The target was a bacterial ArsR family transcriptional regulator: MTEAINKKDLKQSYKDSPTTAGIYLIANTQTGHKLLASAANAQGVLNRHLFELKFGQHRNKALQQAWNQYGEPAFEFTVLEKVKPDEQNVKAALEKLLETWQQKLRIAHEHSY

The starting design was a 68-residue helical minibinder: MSEAEIKRIYAAMSDDDQQLVFEGFETEAMRRHGLDSDTFYRTSTREQFIAVFRIGLRRGRRTIARRR

Predicted complex (target, then binder):
């Protein structure tokens, strides 16, 4: 059977990348406040946080206020861990990874964004 | 449309709709300036940023309408 590349297969190959799902952290290095979360596209969500903070339109008001007060250099944006590329249940893996990182970092409620 | 009004419209959107607008912003930054979003954030003037944001809002609204 002759192999043929069709539009659907080509788009899948071009669009599909290694898993982007993971755990990310935004940390204010001046105060110790942090935002720890999971996302299906961890780097993409970090980029969105930066976009919204620079524009002044972040819905997390405490984070926006701290950004305005301390400035961008005070903040660290990090992808802490990604889900493995062969994971079959990404949502469950993200939930488990988030629980692990919450316990590892032990962020106090009063130091959470 | 003013910058303040654009900000107010974006802030009133759901989180999912805001994500679509942000994706539209990334697409337009690449199309108009040839820059990924990180580089565009760091090098754009305020006027350039707002112009691309306005288009991102429009692109996101089209995607939202297409879902229906």
């Amino acid at each position: 059977m002759t192999e043929a590349i069709n539009k659907k297969d080509l788009k899948q190959s071009y669009k599909d990348s290694p898993t982007t799902a993971g755990i990310y952290l935004i940390a204010n290095t001046q105060t110790g406040h942090k935002l720890l979360a999971s996302a299906a596209n961890a780097q993409g969500v970090l980029n969105r946080h930066l976009f919204e903070l620079k524009f002044g339109q972040h819905r997390n008001k405490a984070l926006q206020q701290a950004w305005n007060q301390y400035g961008e250099p005070a903040f660290e944006f990090t992808v802490l861990e990604k889900v493995k590329p062969d994971e079959q249940n990404v949502k469950a893996a993200l939930e488990k990874l988030l629980e692990t990182w919450q316990q590892k970092l032990r962020i106090a409620h009063e130091h959470s964004y | 449309m003013s910058e303040a009004e654009i900000k107010r419209i974006y802030a009133a959107m759901s989180d999912d709709d805001q994500q679509l607008v942000f994706e539209g912003f990334e697409t337009e930054a690449m199309r108009r300036h040839g820059l990924d979003s990180d580089t565009f954030y760091r090098t754009s003037t305020r006027e350039q940023f707002i112009a691309v944001f306005r288009i991102g809002l429009r692109r996101g609204r089209r995607t939202i309408a297409r879902r229906r």

The site centred on a target helix that displayed the hydrophobic Leu50, Phe51 and Phe55 among the polar Asn47, Arg48, Glu52 and Lys54, with Gln57 and Arg59 in the following loop. The binder gathered aromatic side chains around the two phenylalanines and met Arg48 with polar ones. Every structure and binding outcome described here came from computation, and none was measured.

Each step was compared with the reference, the best design up to that point. The first edit, Ile50 to Leu in the binder's fourth helix, was predicted to be neutral. Both side chains rested against target Phe55, suggesting that this hydrophobic contact tolerated a change in branching. The starting design remained the reference.

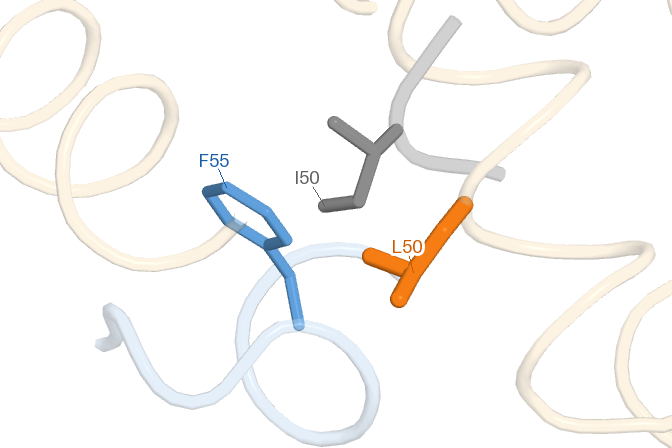
Ile50 to Leu is shown beside target Phe55, with the old side chain in gray, the new one in orange and the target residue in blue. The close-ups each come from a single predicted structure, whose polar contacts are dashed; some don't hold up in repeat predictions, and the text doesn't count them.

Gln19 to Met and Phe25 to His, made together in the second helix, scored far below the reference. Gln19 had lain against target Arg48 and hydrogen-bonded to it, while Phe25 had contacted target Phe51. The variant could not be placed reliably on the target. Methionine lacks the amide and histidine is more polar than phenylalanine, so either edit could have been responsible.

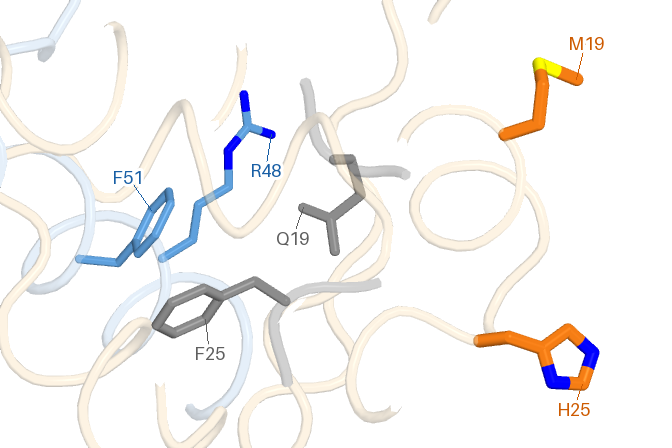
Gln19 to Met and Phe25 to His are overlaid on the earlier pose, with target Arg48 and Phe51.

Met13 to Leu, in the binder's first loop, scored level with the reference and was not kept. Met13 had formed a backbone hydrogen bond with target Arg59, whereas leucine only grazed that residue. The bond apparently contributed little.

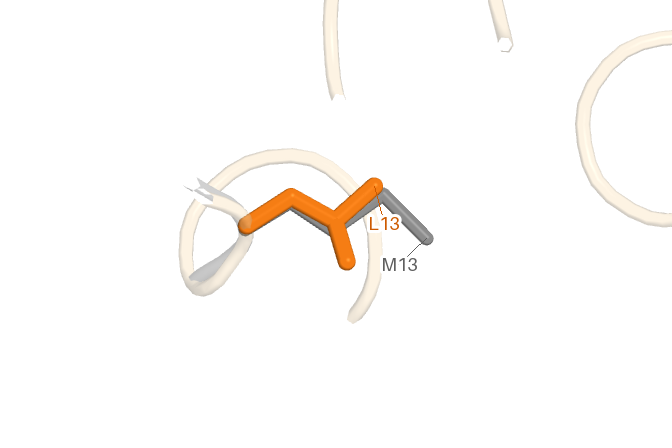
Met13 to Leu is shown with the old binder overlaid on the new pose and no target residue near enough to draw.

Phe22 to Asp, in the second helix, was predicted to impair binding severely. The ring had spanned target Asn47, Arg48 and Phe51, and no dependable binding mode emerged without it. Although aspartate can pair with arginine, here it probably removed a broad packing surface and put a charge where shedding water was costly.

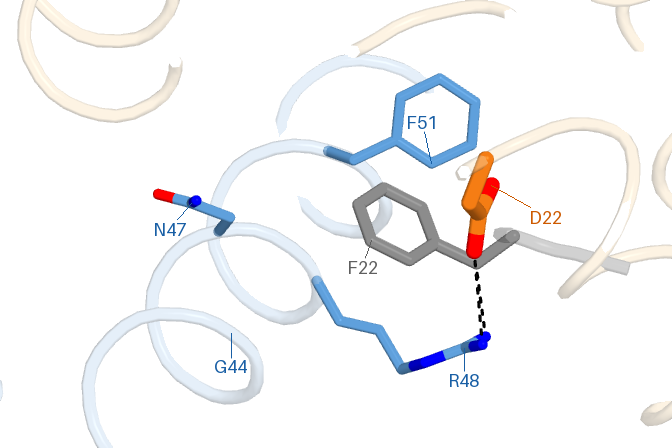
Phe22 to Asp is shown with target Gly44, Asn47, Arg48 and Phe51.

The next step combined Ala11 to Ser in the first helix with Phe49 to Gly in the fourth, and it underperformed in silico. Ala11 had only brushed target Gln57 and Arg59, but Phe49 had pressed against target Phe51 and Phe55. The variant's placement was uncertain. Glycine removes the ring and tends to destabilize helices, making it the likelier cause, though neither edit was tested alone.

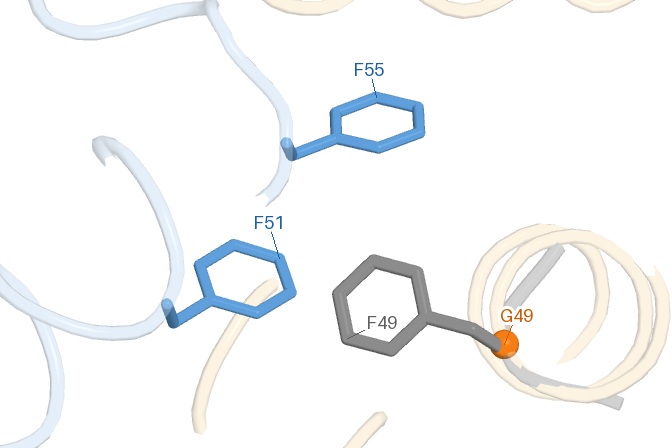
Phe49 to Gly is overlaid on the earlier pose, with target Phe51 and Phe55.

Lys7 to Ile in the first helix, paired with Phe53 to Gln in the fourth, was predicted to be deleterious. Lys7 had lain along target Phe55 and Gln57, and Phe53 against target Phe51 and Phe55. Either edit might have disturbed the packing around Phe55, but the modelled complex was too uncertain to show how.

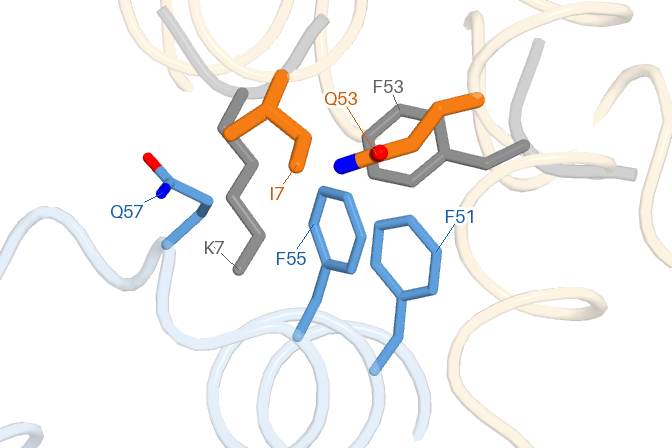
Lys7 to Ile and Phe53 to Gln are overlaid on the earlier pose, with target Phe51, Phe55 and Gln57.

Asp38 to Leu in the third helix and Ile55 to Ala in the fourth were together predicted to improve binding greatly, and both entered the reference. Asp38 had lightly touched target Asn47, and leucine grazed target Leu50 as well. Binder position 55 made no lasting contact in either form. Nearby, binder Tyr41 gained packing and a hydrogen bond with target Glu72. Removing a charge beside a hydrophobic patch may have helped, but the effects of the two edits could not be separated.

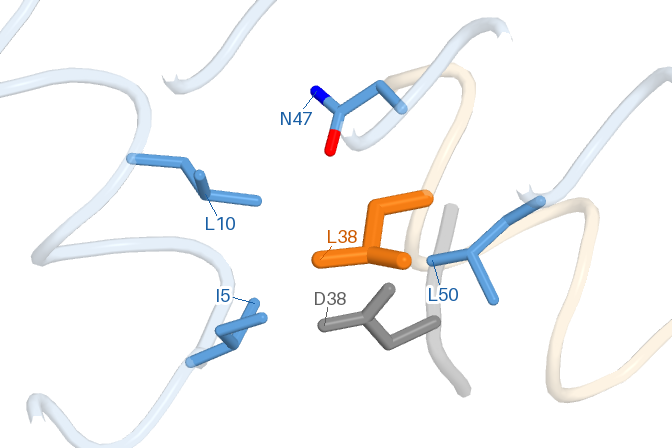
Asp38 to Leu is shown with target Ile5, Leu10, Asn47 and Leu50.

Leu35 to Tyr, in the loop before the third helix, scored below this new reference. Neither residue held a steady contact with the target. Target Arg59 gained a salt bridge to binder Asp15 and lost its backbone hydrogen bond with binder Met13, an exchange that did not clearly explain the result.

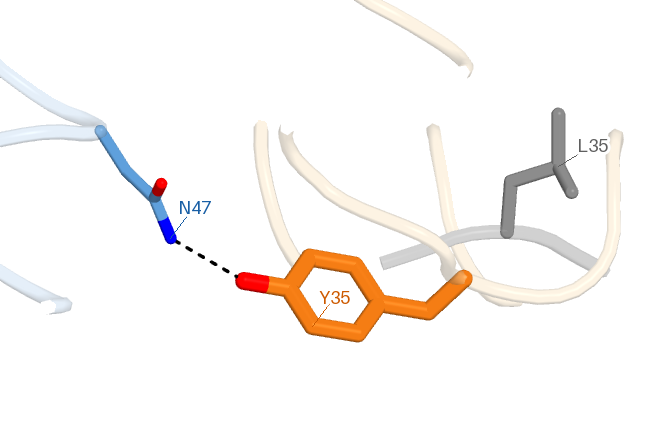
Leu35 to Tyr is shown near target Asn47, with the old binder overlaid on the new pose.

In the second helix, Gln18 to Asp was predicted to be strongly deleterious. Glutamine had hydrogen-bonded to target Arg48 and Arg59. Aspartate formed a salt bridge with Arg59, but gave up the bond to Arg48 and sat close to the negative charge of target Glu52. Repulsion and the lost bond probably outweighed the gain, since a new charge has to suit all of its neighbours.

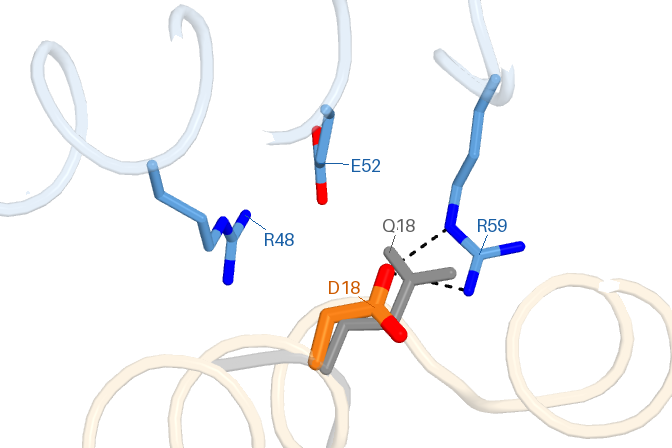
Gln18 to Asp is shown in the new pose with target Arg48, Glu52 and Arg59.

Tyr41 to Leu, in the third helix, outperformed the reference in silico by a wide margin and was carried forward. Tyrosine had contacted target Leu50, Lys54 and Glu72, hydrogen-bonding to the glutamate. Leucine left Glu72 and reached target Phe51, while keeping the other packing and a backbone hydrogen bond with Lys54. A closer fit to the hydrophobic patch was plausibly worth more than the polar bond.

Contacts also changed elsewhere. Binder Ser37 gained a hydrogen bond to target Asn47, and binder Lys7 one to the backbone of target Phe55. Binder Ile6 lost its packing, and binder Met13 and Asp15 their backbone hydrogen bonds with the target.

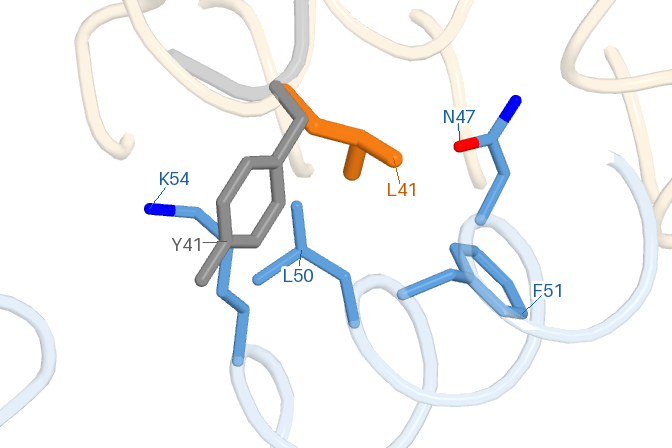
Tyr41 to Leu is shown in the new pose with target Asn47, Leu50, Phe51 and Lys54.

Ile6 to Met, in the first helix, left predicted binding essentially unchanged and was not adopted. Isoleucine had no persistent target contact in the reference, and the longer methionine only just reached target Phe55, presumably too lightly to matter.

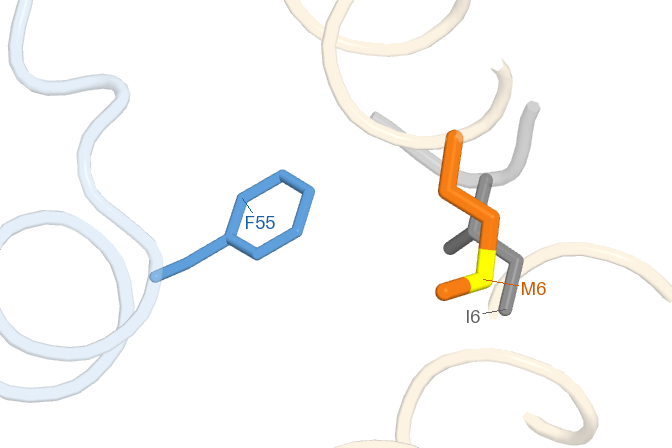
Ile6 to Met is shown with target Phe55.

A step joining Asp15 to Ala in the second helix with Leu41 to Pro in the third scored far below the reference. Alanine lost the salt bridge to target Arg48 and merely skimmed that residue and target Arg59. Proline kept the contacts with target Lys54 but lost Leu50 and Phe51, and the binder shifted on the target. The missing charge, the reduced packing and proline's strain on a helix could each have contributed.

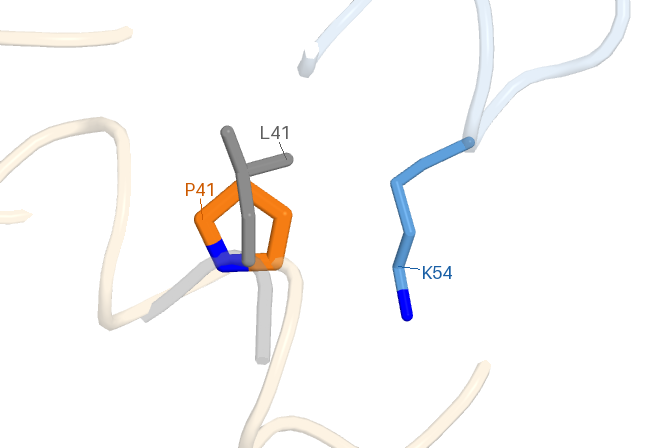
Leu41 to Pro is shown beside target Lys54, with the old binder overlaid on the new pose.

Arg66 to Ala, near the end of the fourth helix, was predicted to be neutral. This was consistent with neither side chain engaging the target steadily, and the reference kept its arginine.

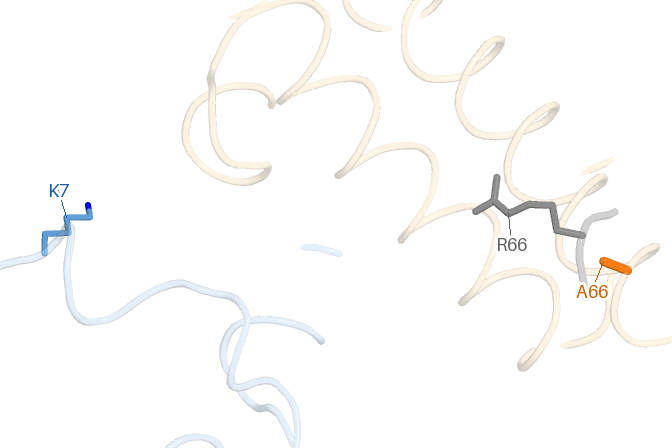
Arg66 to Ala is shown with the target's Lys7.

Phe53 to Thr, in the fourth helix, was predicted to be beneficial and joined the reference. Like the ring it replaced, threonine contacted target Phe51 and Phe55. Binder Ile6 returned to target Phe55, binder Tyr10 gained packing with target Gln57, and binder Met13 recovered its bond with target Arg59, while binder Lys7 lost its hydrogen bond. The compact side chain may have let its neighbours settle closer. The longer glutamine tried here earlier had come with a second edit, so that step had not shown that a ring was needed.

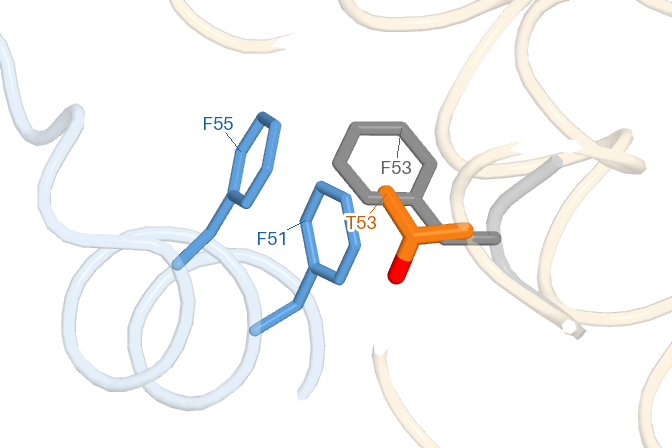
Phe53 to Thr is shown with target Phe51 and Phe55.

Phe22 to Tyr scored about the same as the reference and was set aside. The ring still covered target Asn47, Arg48 and Phe51, although binder Ser37 lost its bond to Asn47 and binder Arg42 lost contact with target Leu50 and Glu72. Taken with the aspartate result, this suggested that ring packing was what mattered at this position.

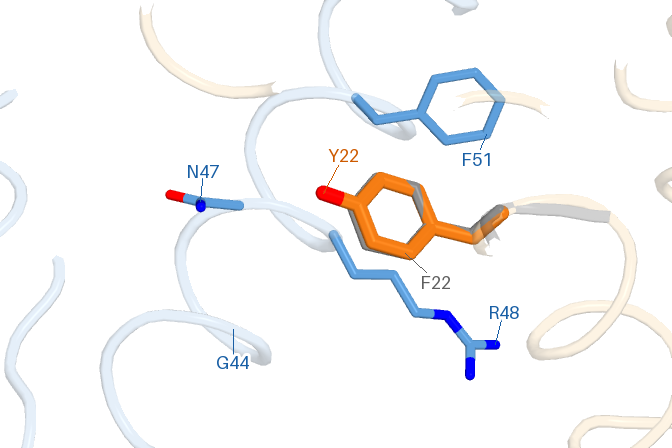
Phe22 to Tyr is shown with target Gly44, Asn47, Arg48 and Phe51.

Phe25 to Leu made no appreciable difference in silico, so the reference stood. Leucine preserved the contact with target Phe51, while binder Leu41 lost packing with target Lys54 and binder Ile50 with target Phe55. An aliphatic side chain appeared to serve about as well here as an aromatic one.

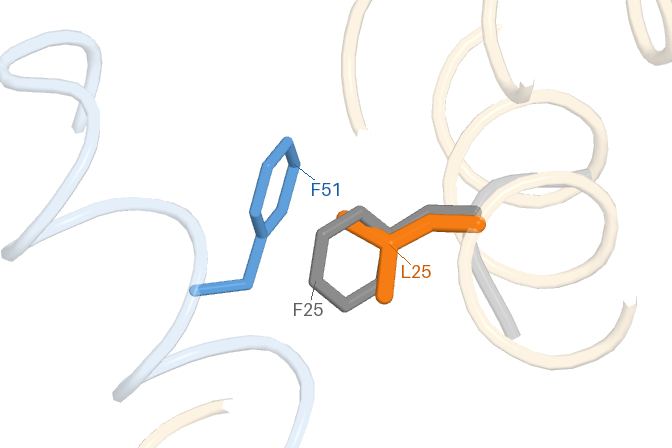
Phe25 to Leu is shown with target Phe51.

The best design overall carried Asp38 to Leu, Tyr41 to Leu, Phe53 to Thr and Ile55 to Ala. It scored far above the start, with a confidently predicted interface, and had this sequence: MSEAEIKRIYAAMSDDDQQLVFEGFETEAMRRHGLDSLTFLRTSTREQFIAVTRAGLRRGRRTIARRR

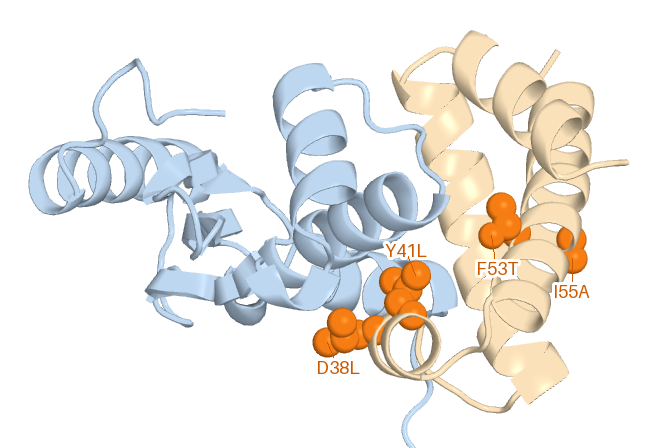
The final complex is shown with the target in pale blue, the binder in pale orange and the side chains that differ from the start as orange spheres.

The predictions favored a binder that covered target Leu50, Phe51 and Phe55 with well-fitted, largely hydrophobic side chains. On the binder, that meant an aromatic ring at 22, leucine in preference to tyrosine at 41, and threonine in preference to phenylalanine at 53. Phe49 probably mattered too, while leucine was an acceptable substitute at 25 and 50. Leu38 and Ala55 were supported only as a pair.

Around that core, the favored design met target Arg48 with binder Asp15, Gln18 and Gln19, target Glu52 with binder Tyr10, and target Glu72 with binder Arg42. The predictions argued against aspartate at binder positions 18 and 22 and tyrosine at 35. Less directly, through paired edits, they also argued against putting glycine or proline in place of helical residues that covered the target's hydrophobic patch.